Side-chain swaps in an antibody Fv directed at an Actinomycetes glutaredoxin domain-containing protein

Target sequence: MNAPLVEVFWRPGCPFCLRLRVALALRGVRATWRNVWDDPEASVFVRTHNQGNETVPTVRIGATVLTNPSAGVVGSLLRRSPGR

Starting Fv, numbered sequentially along each chain: VH: DVQLQESGPSLVKPSQTLSLTCSVTGDSIADKPWSWIRKFPGNRLEYMGYVSYGGRTNYNPSLKSRISITRDTSKNQYYLDLNSVTTEDTATYYCANDPPAYWGQGTLVTVSA VL: DIVLTQSPATLSVTPGNSVSLSCRASQSVNHRLHWYQQKSHESPRLLIKYIKERASGIPSRFSGSGSGTDFTLSINSVETEDFGMYFCQQLYNLPLTFGGGTKLEIK

Computed backbone of the complex, before any changes:
């Protein structure tokens, strides 16, 4: 069984994105990091979920989308849905 | 260096499915988006769509439900299927990463009876 | 869809002279505008990223400028190798769209 894909939408220079990156690393959570500045699909996705604003960090796990979540919330979602 | 190469038939009859393969070397296709773009006679470029992380796709609405972009990560290849073609689908087809920076050399596909 | 209108459609220039190519977007594309060059029988080549950042290997005679909806590709001292098609592309909204192109040809 494969672990679910965790996508983190971010931009360079975002302090909340850096904090989340460090916190997820400390929890051993592997994620795909998508820079919204050079990834049009990522940019449109984030803007659609945030009332037109390119608000980062935004995390997608399956159908679940979280805006500016803590690493703890991300970890809890992964434990609730082990394997896919 | 990343290299992309299109392959497939150069002639397709109207109403048939146009099927192309993009072979990628120098990078894995598994964890980033890859696109198809076509250039019509008269030099108009049209972005057709991409396949991305986890096999997710996004298609140009102008192609409606006629388009399918799929991949085989074990072969490091991704594919274009365009159903129900007409002569207006005659174009040079390019594969590219997304956003496009590395392009294949292109393959001319003619749709003719 | 975001429409990109390029002008002029054809631009004739004597090598050594400088030119500017225009791209106008139907709505703001928030810095997500690229420029491509395509010579005869070749694939498109990325020239400029994000309005003004030259791609790797692109000569300094190419430069980009603009903001919002109005963008310019400038070529200082055109060389014979520069003739061909030039396209702008927006990367802000899906589907990604290209301009209709400007043909740069020898005068």
């Amino acid at each position: 069984m494969n672990a679910p894909l965790v996508e983190v939408f971010w931009r360079p220079g975002c302090p909340f994105c850096l904090r989340l990156r460090v916190a997820l690393a400390l929890r051993g959570v592997r994620a795909t990091w998508r820079n919204v500045w050079d990834d049009p699909e990522a940019s449109v996705f984030v803007r659609t979920h945030n009332q037109g604003n390119e608000t980062v960090p935004t995390v997608r796990i399956g159908a679940t989308v979280l805006t500016n979540p803590s690493a703890g919330v991300v970890g809890s979602l992964l434990r609730r849905s082990p394997g896919r | 260096d990343v290299q992309l190469q299109e392959s497939g038939p150069s002639l397709v009859k109207p109403s048939q499915t146009l099927s192309l393969t993009c072979s990628v070397t120098g990078d894995s296709i598994a964890d980033k988006p890859w696109s198809w773009i076509r250039k019509f006679p008269g030099n108009r470029l049209e972005y057709m769509g991409y396949v991305s992380y986890g096999g997710r796709t996004n298609y140009n609405p102008s192609l409606k439900s006629r388009i399918s972009i799929t991949r085989d990560t074990s072969k490091n290849q991704y594919y274009l299927d365009l159903n129900s073609v007409t002569t207006e689908d005659t174009a040079t087809y390019y594969c590219a990463n997304d956003p496009p920076a590395y392009w294949g050399q292109g393959t001319l596909v003619t749709v003719s009876a | 869809d975001i429409v990109l209108t390029q002008s002029p459609a054809t631009l004739s220039v004597t090598p050594g002279n400088s030119v500017s190519l225009s791209c106008r977007a139907s709505q703001s594309v928030n810095h997500r505008l690229h420029w491509y060059q395509q010579k005869s029988h070749e694939s498109p080549r990325l020239l400029i990223k994000y309005i003004k950042e030259r791609a790797s290997g692109i000569p300094s005679r190419f430069s980009g400028s603009g903001s919002g909806t109005d963008f310019t590709l400038s070529i200082n001292s055109v060389e014979t190798e520069d003739f061909g098609m030039y396209f702008c592309q927006q990367l802000y909204n899906l589907p990604l769209t290209f301009g209709g192109g400007t043909k740069l040809e020898i005068k």

All structures and outcomes described here come from computation, not experiment.

1. VL Tyr50Phe + VL Tyr92Gln is made on the starting Fv, the initial template. VL Tyr50 lies against target Trp37 and Asp38 and hydrogen-bonds to the Trp37 backbone; VL Tyr92 rests on target Arg47 and bonds to it through its own backbone. Checked in silico, the pair looks like a wash and is not kept. Phenylalanine loses the hydrogen bond but keeps the packing, and glutamine does the reverse, suggesting that neither lost contact is essential.

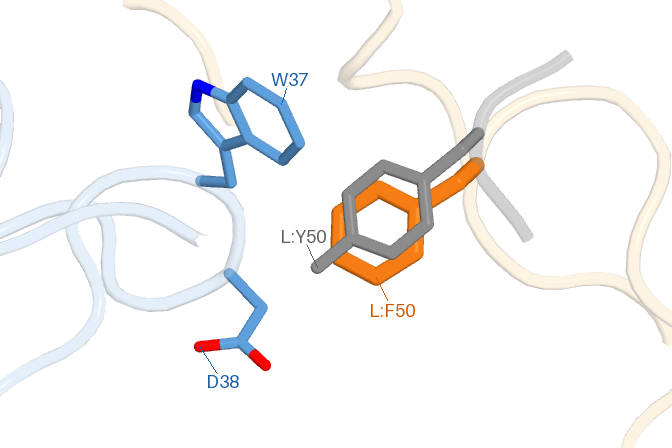
VL Tyr50Phe beside target Trp37 and Asp38, with the old side chain gray, the new one orange and target residues blue. In every panel, a dashed line is a polar contact in that particular model; the text goes by what most predictions agree on, which may be fewer bonds.

2. VL Arg32Lys + VL Leu91Trp alters an arginine that salt-bridges target Glu54, hydrogen-bonds to Ser43 and lies near Arg47, and a leucine touching target Pro40. Should these swaps be made, recognition is predicted to deteriorate. No reliable pose emerges. Lysine may lack arginine's reach, or tryptophan may crowd the proline.

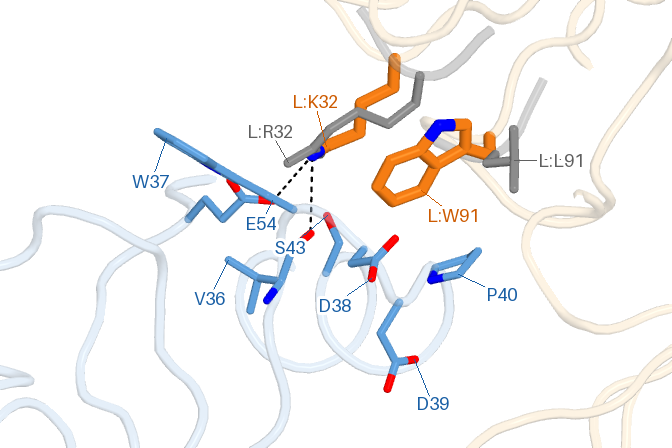
VL Arg32Lys + VL Leu91Trp with target Trp37, Pro40, Ser43 and Glu54.

3. VH Arg56Phe + VL Arg32His replaces the salt-bridge partners of target Glu7 and Glu54, respectively; VH Arg56 also touches target Arg60 and lies near Arg34. The variant's predicted affinity is far lower than the template's. Its placement is uncertain, but removing two charge pairs is a plausible cause.

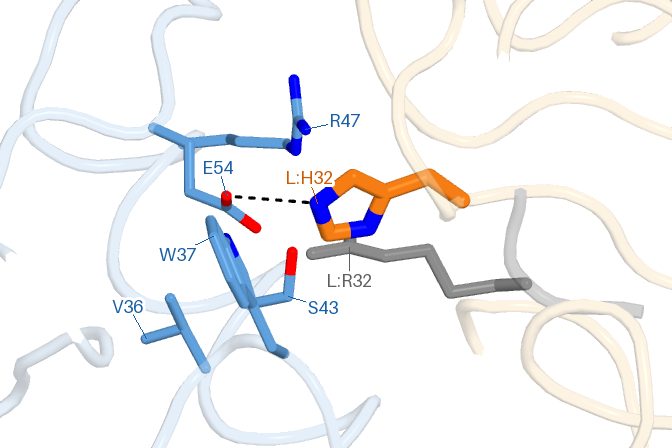
VL Arg32His with target Ser43, Arg47 and Glu54.

4. VL Arg32Val + VL Tyr92Glu changes the residues facing target Ser43, Glu54 and Arg47. Per the model, this probably impairs recognition severely. The complex is poorly defined. Valine cannot pair with target Glu54, and any attraction between the new glutamate and target Arg47 seems insufficient to compensate.

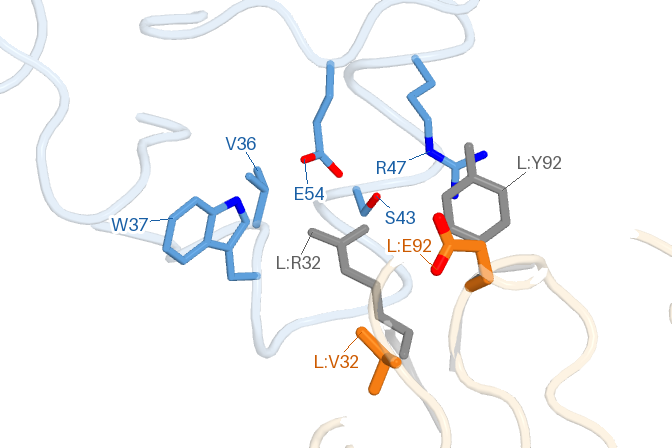
VL Arg32Val + VL Tyr92Glu, overlaid on the template's pose, with target Ser43, Arg47 and Glu54.

5. VH Tyr50Val + VL Arg32Met removes a ring lying against target Glu41 and the charge paired with target Glu54. The prediction: a much worse binder. No dependable arrangement is found. Methionine offers length without charge and valine is much smaller than tyrosine, so either could contribute.

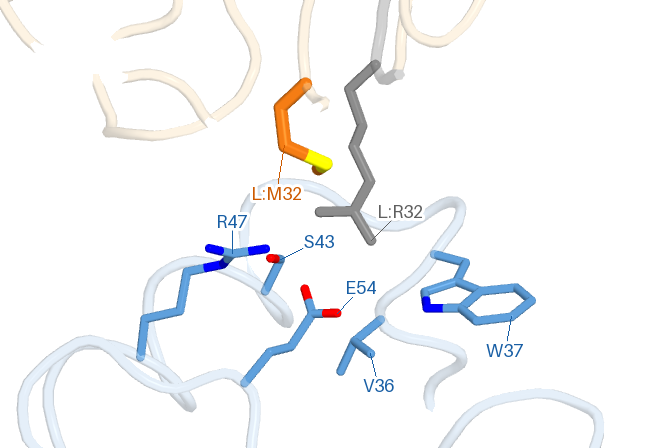
VL Arg32Met with target Ser43, Arg47 and Glu54.

6. VH Arg56Lys + VL Leu94Lys replaces the partner of target Glu7 and a leucine touching target Glu41. In silico, this looks like a large downgrade. The contacts cannot be resolved, but positive charge near these glutamates is apparently not enough.

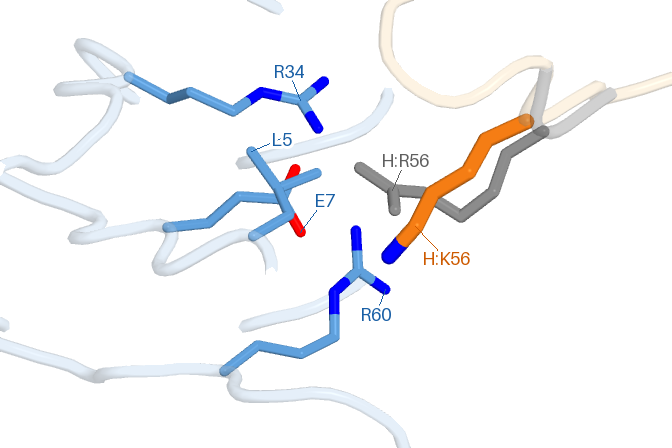
VH Arg56Lys, overlaid on the template's pose, with target Glu7, Arg34 and Arg60.

7. VL Asn93Trp + VL Leu96Phe changes a hydrogen-bond partner of target Arg47 and a leucine touching target Pro40. With these swaps, recognition is expected to continue essentially unaltered, and the template stays. Both rings reach target Val44, with tryptophan also lying on Arg47 and phenylalanine on Pro40. The added packing may offset the lost hydrogen bond and a lost contact between VH Pro99 and target Asp38.

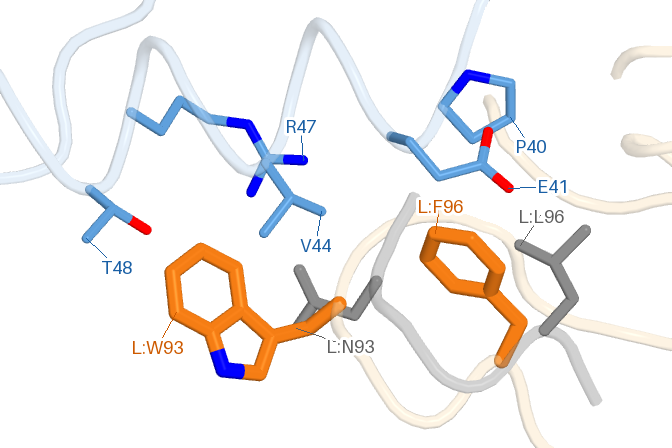
VL Asn93Trp + VL Leu96Phe with target Pro40, Val44 and Arg47.

8. VH Ser52Gln + VL Asn93Gln lengthens a serine grazing target Arg34 and the asparagine bonded to target Arg47. Modelled affinity is lower than the template's, and the pose is unsettled. Because VL position 93 accepts tryptophan in trial 7, crowding at VH position 52 is the likelier, though untested, explanation.

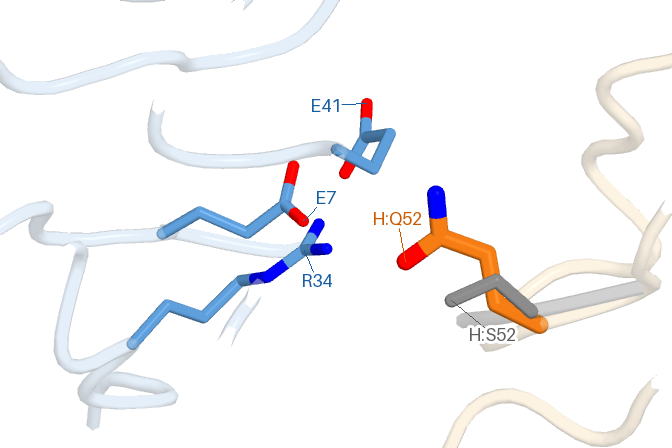
VH Ser52Gln, overlaid on the template's pose, with target Glu7, Arg34 and Glu41.

9. VL Leu91Ile + VL Leu94Phe reshapes the leucines touching target Pro40 and Glu41, respectively. According to the model, recognition probably suffers. No trustworthy pose results. Both replacements remain hydrophobic, so shape may matter against this helix.

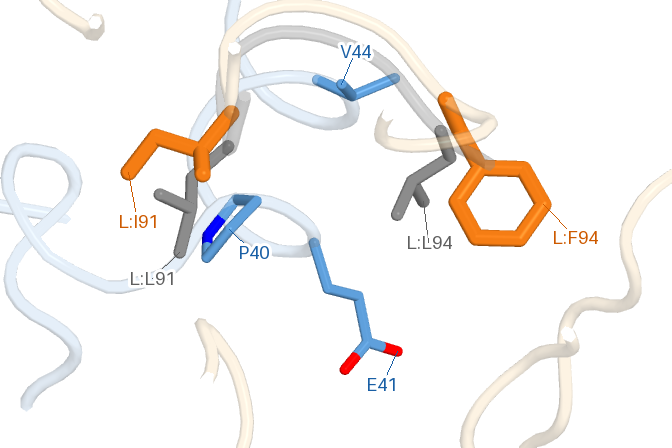
VL Leu91Ile + VL Leu94Phe with target Pro40, Glu41 and Val44.

10. VH Tyr53His + VL Leu91Glu alters a ring covering target strand residues Thr32 and Arg34 and a leucine on target Pro40. The computed result: a far worse binder. The geometry is uncertain, but a carboxylate would suit neither the nonpolar proline nor nearby target Asp38, and histidine offers less packing surface.

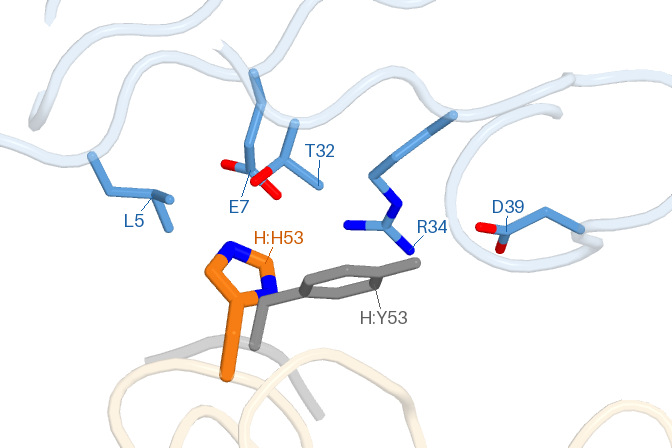
VH Tyr53His, overlaid on the template's pose, with target Thr32 and Arg34.

11. VH Pro100Leu + VL Tyr50Arg changes a CDR-H3 proline with no persistent target contact and the tyrosine against target Trp37 and Asp38. Checked in silico, the pair looks like an upgrade and becomes the template. VL Arg50 still touches Trp37 and now salt-bridges Asp38. VL His31 also meets Trp37, and VL Arg32 trades its bond to target Ser43 for one to the Val36 backbone. The new charge pair plausibly helps, although VH Leu100, which stays off the target, may act through loop shape.

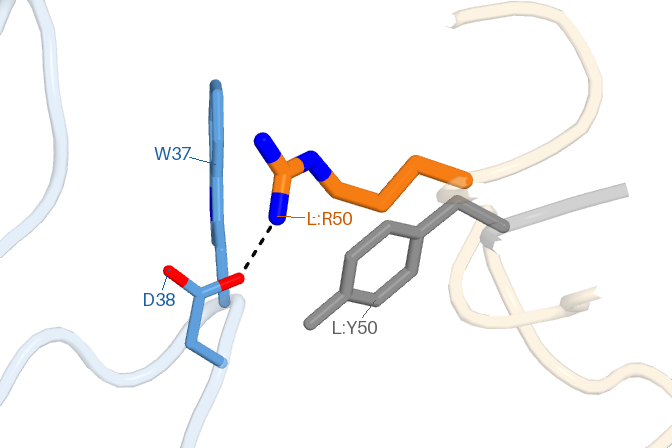
VL Tyr50Arg with target Trp37 and Asp38.

12. VH Arg56Asn + VL Arg32Trp removes one arginine now paired with target Glu7 and Glu41, and another engaging target Val36, Trp37 and Glu54. Should both be replaced, recognition is predicted to deteriorate sharply. The binder has no well-defined position, and neither neutral replacement could supply the salt bridges.

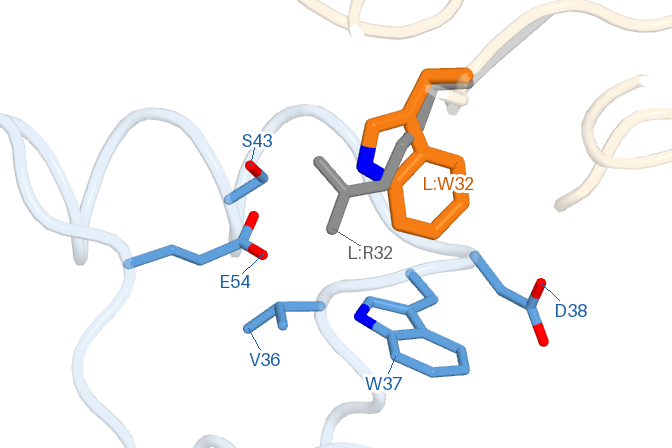
VL Arg32Trp, overlaid on the template's pose, with target Val36, Trp37 and Glu54.

13. VH Asp98Tyr + VL Arg32Met changes an aspartate at the edge of target Asp38 and the arginine spanning target Val36, Trp37 and Glu54. Predicted affinity falls far below the template's. No credible pose is obtained. The resemblance to trial 5 points toward the methionine, without clearing the tyrosine.

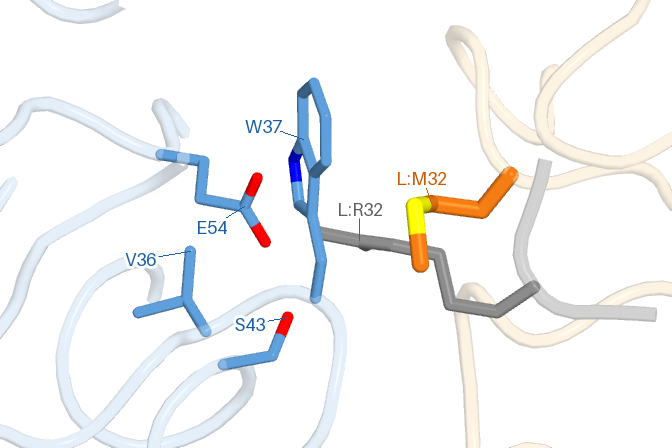
VL Arg32Met with target Val36, Trp37 and Glu54.

14. VH Asp98Ile + VL Leu94Pro replaces the same aspartate and a leucine that now rests on target Pro40. Per the model, this probably enhances recognition, and both swaps enter the template. VH Ile98 brushes target Asp38, Asp39 and Pro40, while VL Pro94 keeps the Pro40 contact. Removing a negative charge beside two target aspartates may explain the gain, which comes despite VH Arg56 losing its bridge to target Glu7.

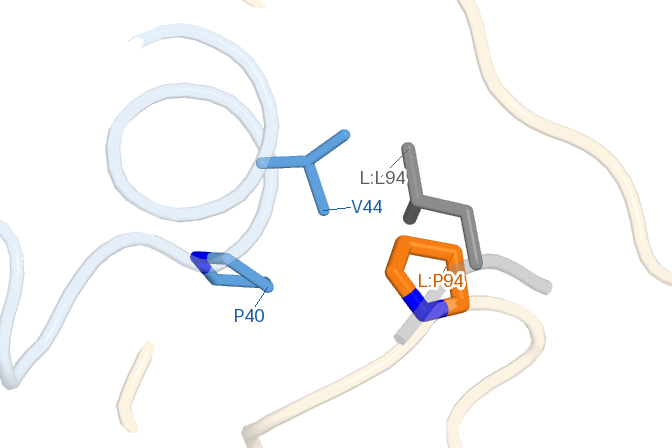
VL Leu94Pro with target Pro40 and Val44.

15. VH Pro33Ile + VL Pro94Leu changes a proline grazing target Asp39 and restores the leucine against target Pro40. The prediction: a better binder, adopted as the template. VH Ile33 lightly meets target Arg34, Asp39 and Glu41, VL Leu94 stays on Pro40, and VH Tyr50 gains a hydrogen bond to Glu41. That bond may contribute, and the reversion suggests that VL Pro94 is not needed for the previous gain.

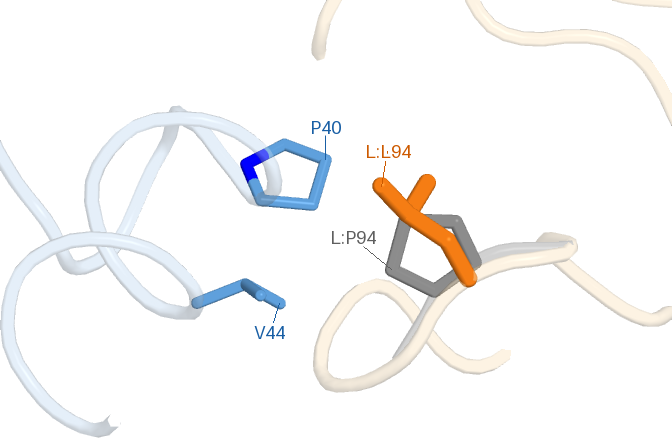
VL Pro94Leu with target Pro40 and Val44.

16. VL Asn30His + VL Arg32Phe alters an asparagine skimming target Glu54 and the arginine paired with it. In silico, this looks like a major downgrade. Histidine makes no lasting contact. Phenylalanine lies against target Trp37 but loses the Glu54 bridge and the Val36 backbone bond, suggesting that packing cannot replace them.

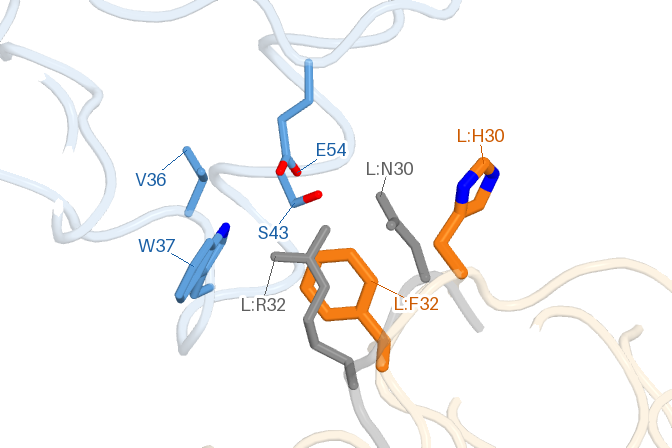
VL Asn30His + VL Arg32Phe with target Val36, Trp37 and Glu54.

17. VL Arg32Leu + VL Tyr92Trp changes that arginine and the tyrosine on target Arg47. If these swaps are made, recognition is expected to deteriorate greatly. Tryptophan preserves both Arg47 contacts, whereas leucine retains only the packing on target Trp37. The lost polar bonds probably outweigh the new hydrogen bond from VL His31 to Trp37 and the closer fit of VH Ile33 to target Asp39.

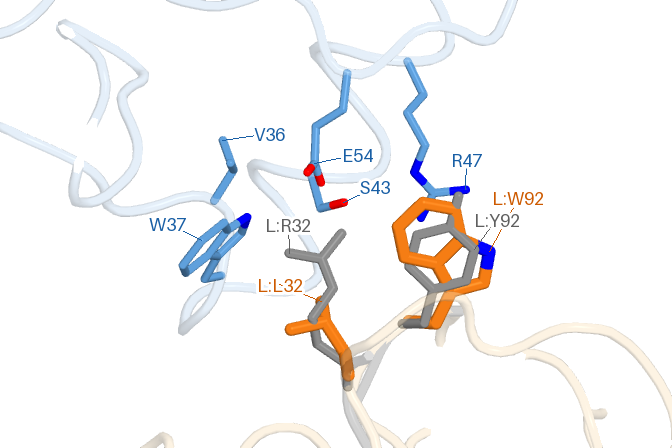
VL Arg32Leu + VL Tyr92Trp with target Trp37, Arg47 and Glu54.

18. VH Leu100Pro + VL Arg50Tyr reverts a leucine lying off the target and the arginine engaging target Trp37 and Asp38. Computed affinity is lower than the template's, so the reversions are dropped. Tyrosine keeps the Trp37 packing but forfeits the Asp38 bridge, and VH Arg56 regains target Glu7. This mirrors trial 11 and supports that pair of swaps without separating them.

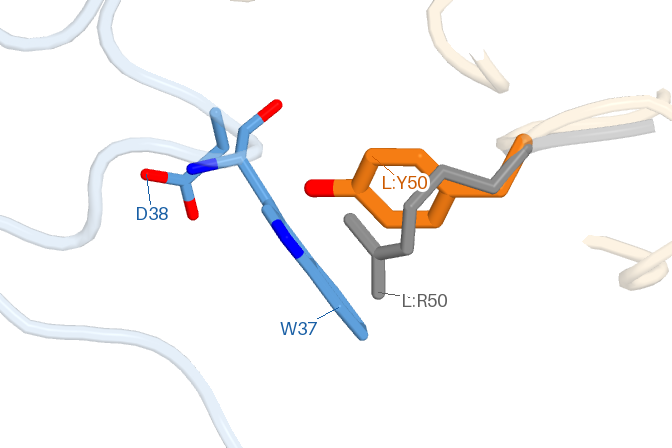
VL Arg50Tyr with target Trp37 and Asp38.

The best design is that of trial 15, carrying VH Pro33Ile + VH Asp98Ile + VH Pro100Leu + VL Tyr50Arg. It has a confidently modelled interface and is predicted to bind far better than the starting Fv.

Final sequence: VH: DVQLQESGPSLVKPSQTLSLTCSVTGDSIADKIWSWIRKFPGNRLEYMGYVSYGGRTNYNPSLKSRISITRDTSKNQYYLDLNSVTTEDTATYYCANIPLAYWGQGTLVTVSA VL: DIVLTQSPATLSVTPGNSVSLSCRASQSVNHRLHWYQQKSHESPRLLIKRIKERASGIPSRFSGSGSGTDFTLSINSVETEDFGMYFCQQLYNLPLTFGGGTKLEIK

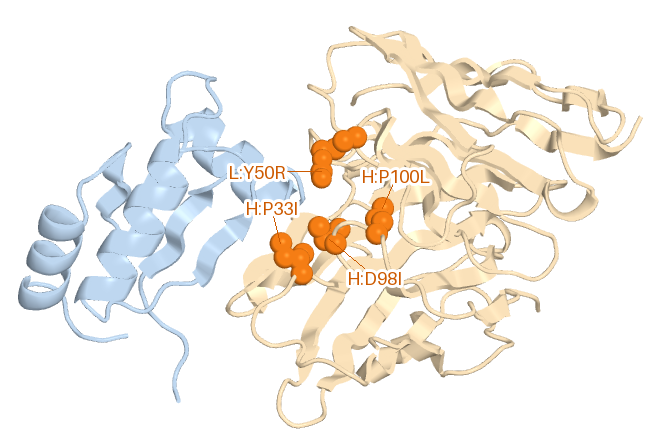
The final complex, with the target pale blue, the binder pale orange and side chains that differ from the start as orange spheres.

The predictions favor arginines facing the target's acidic residues. VL Arg32 pairs with Glu54 and bonds to the Val36 backbone, VL Arg50 pairs with Asp38, and both rest on Trp37. VH Arg56 pairs with Glu41, while its bridge to Glu7 appears dispensable. Every variant replacing VL Arg32 or VH Arg56 fares worse, even with lysine, though each also carries a second swap.

Around target Pro40, the predictions favor aliphatic side chains: leucines at VL positions 91, 94 and 96 and isoleucine at VH position 98. VH Tyr50 and VH Ser52 supply hydroxyls to target Glu41, and VH Tyr53 covers target Thr32 and Arg34. VL positions 92 and 93, facing target Arg47, seem more tolerant. The changes to avoid are losing the arginines, placing acidic residues near target Asp38 and Pro40, and departing from leucine at VL position 91.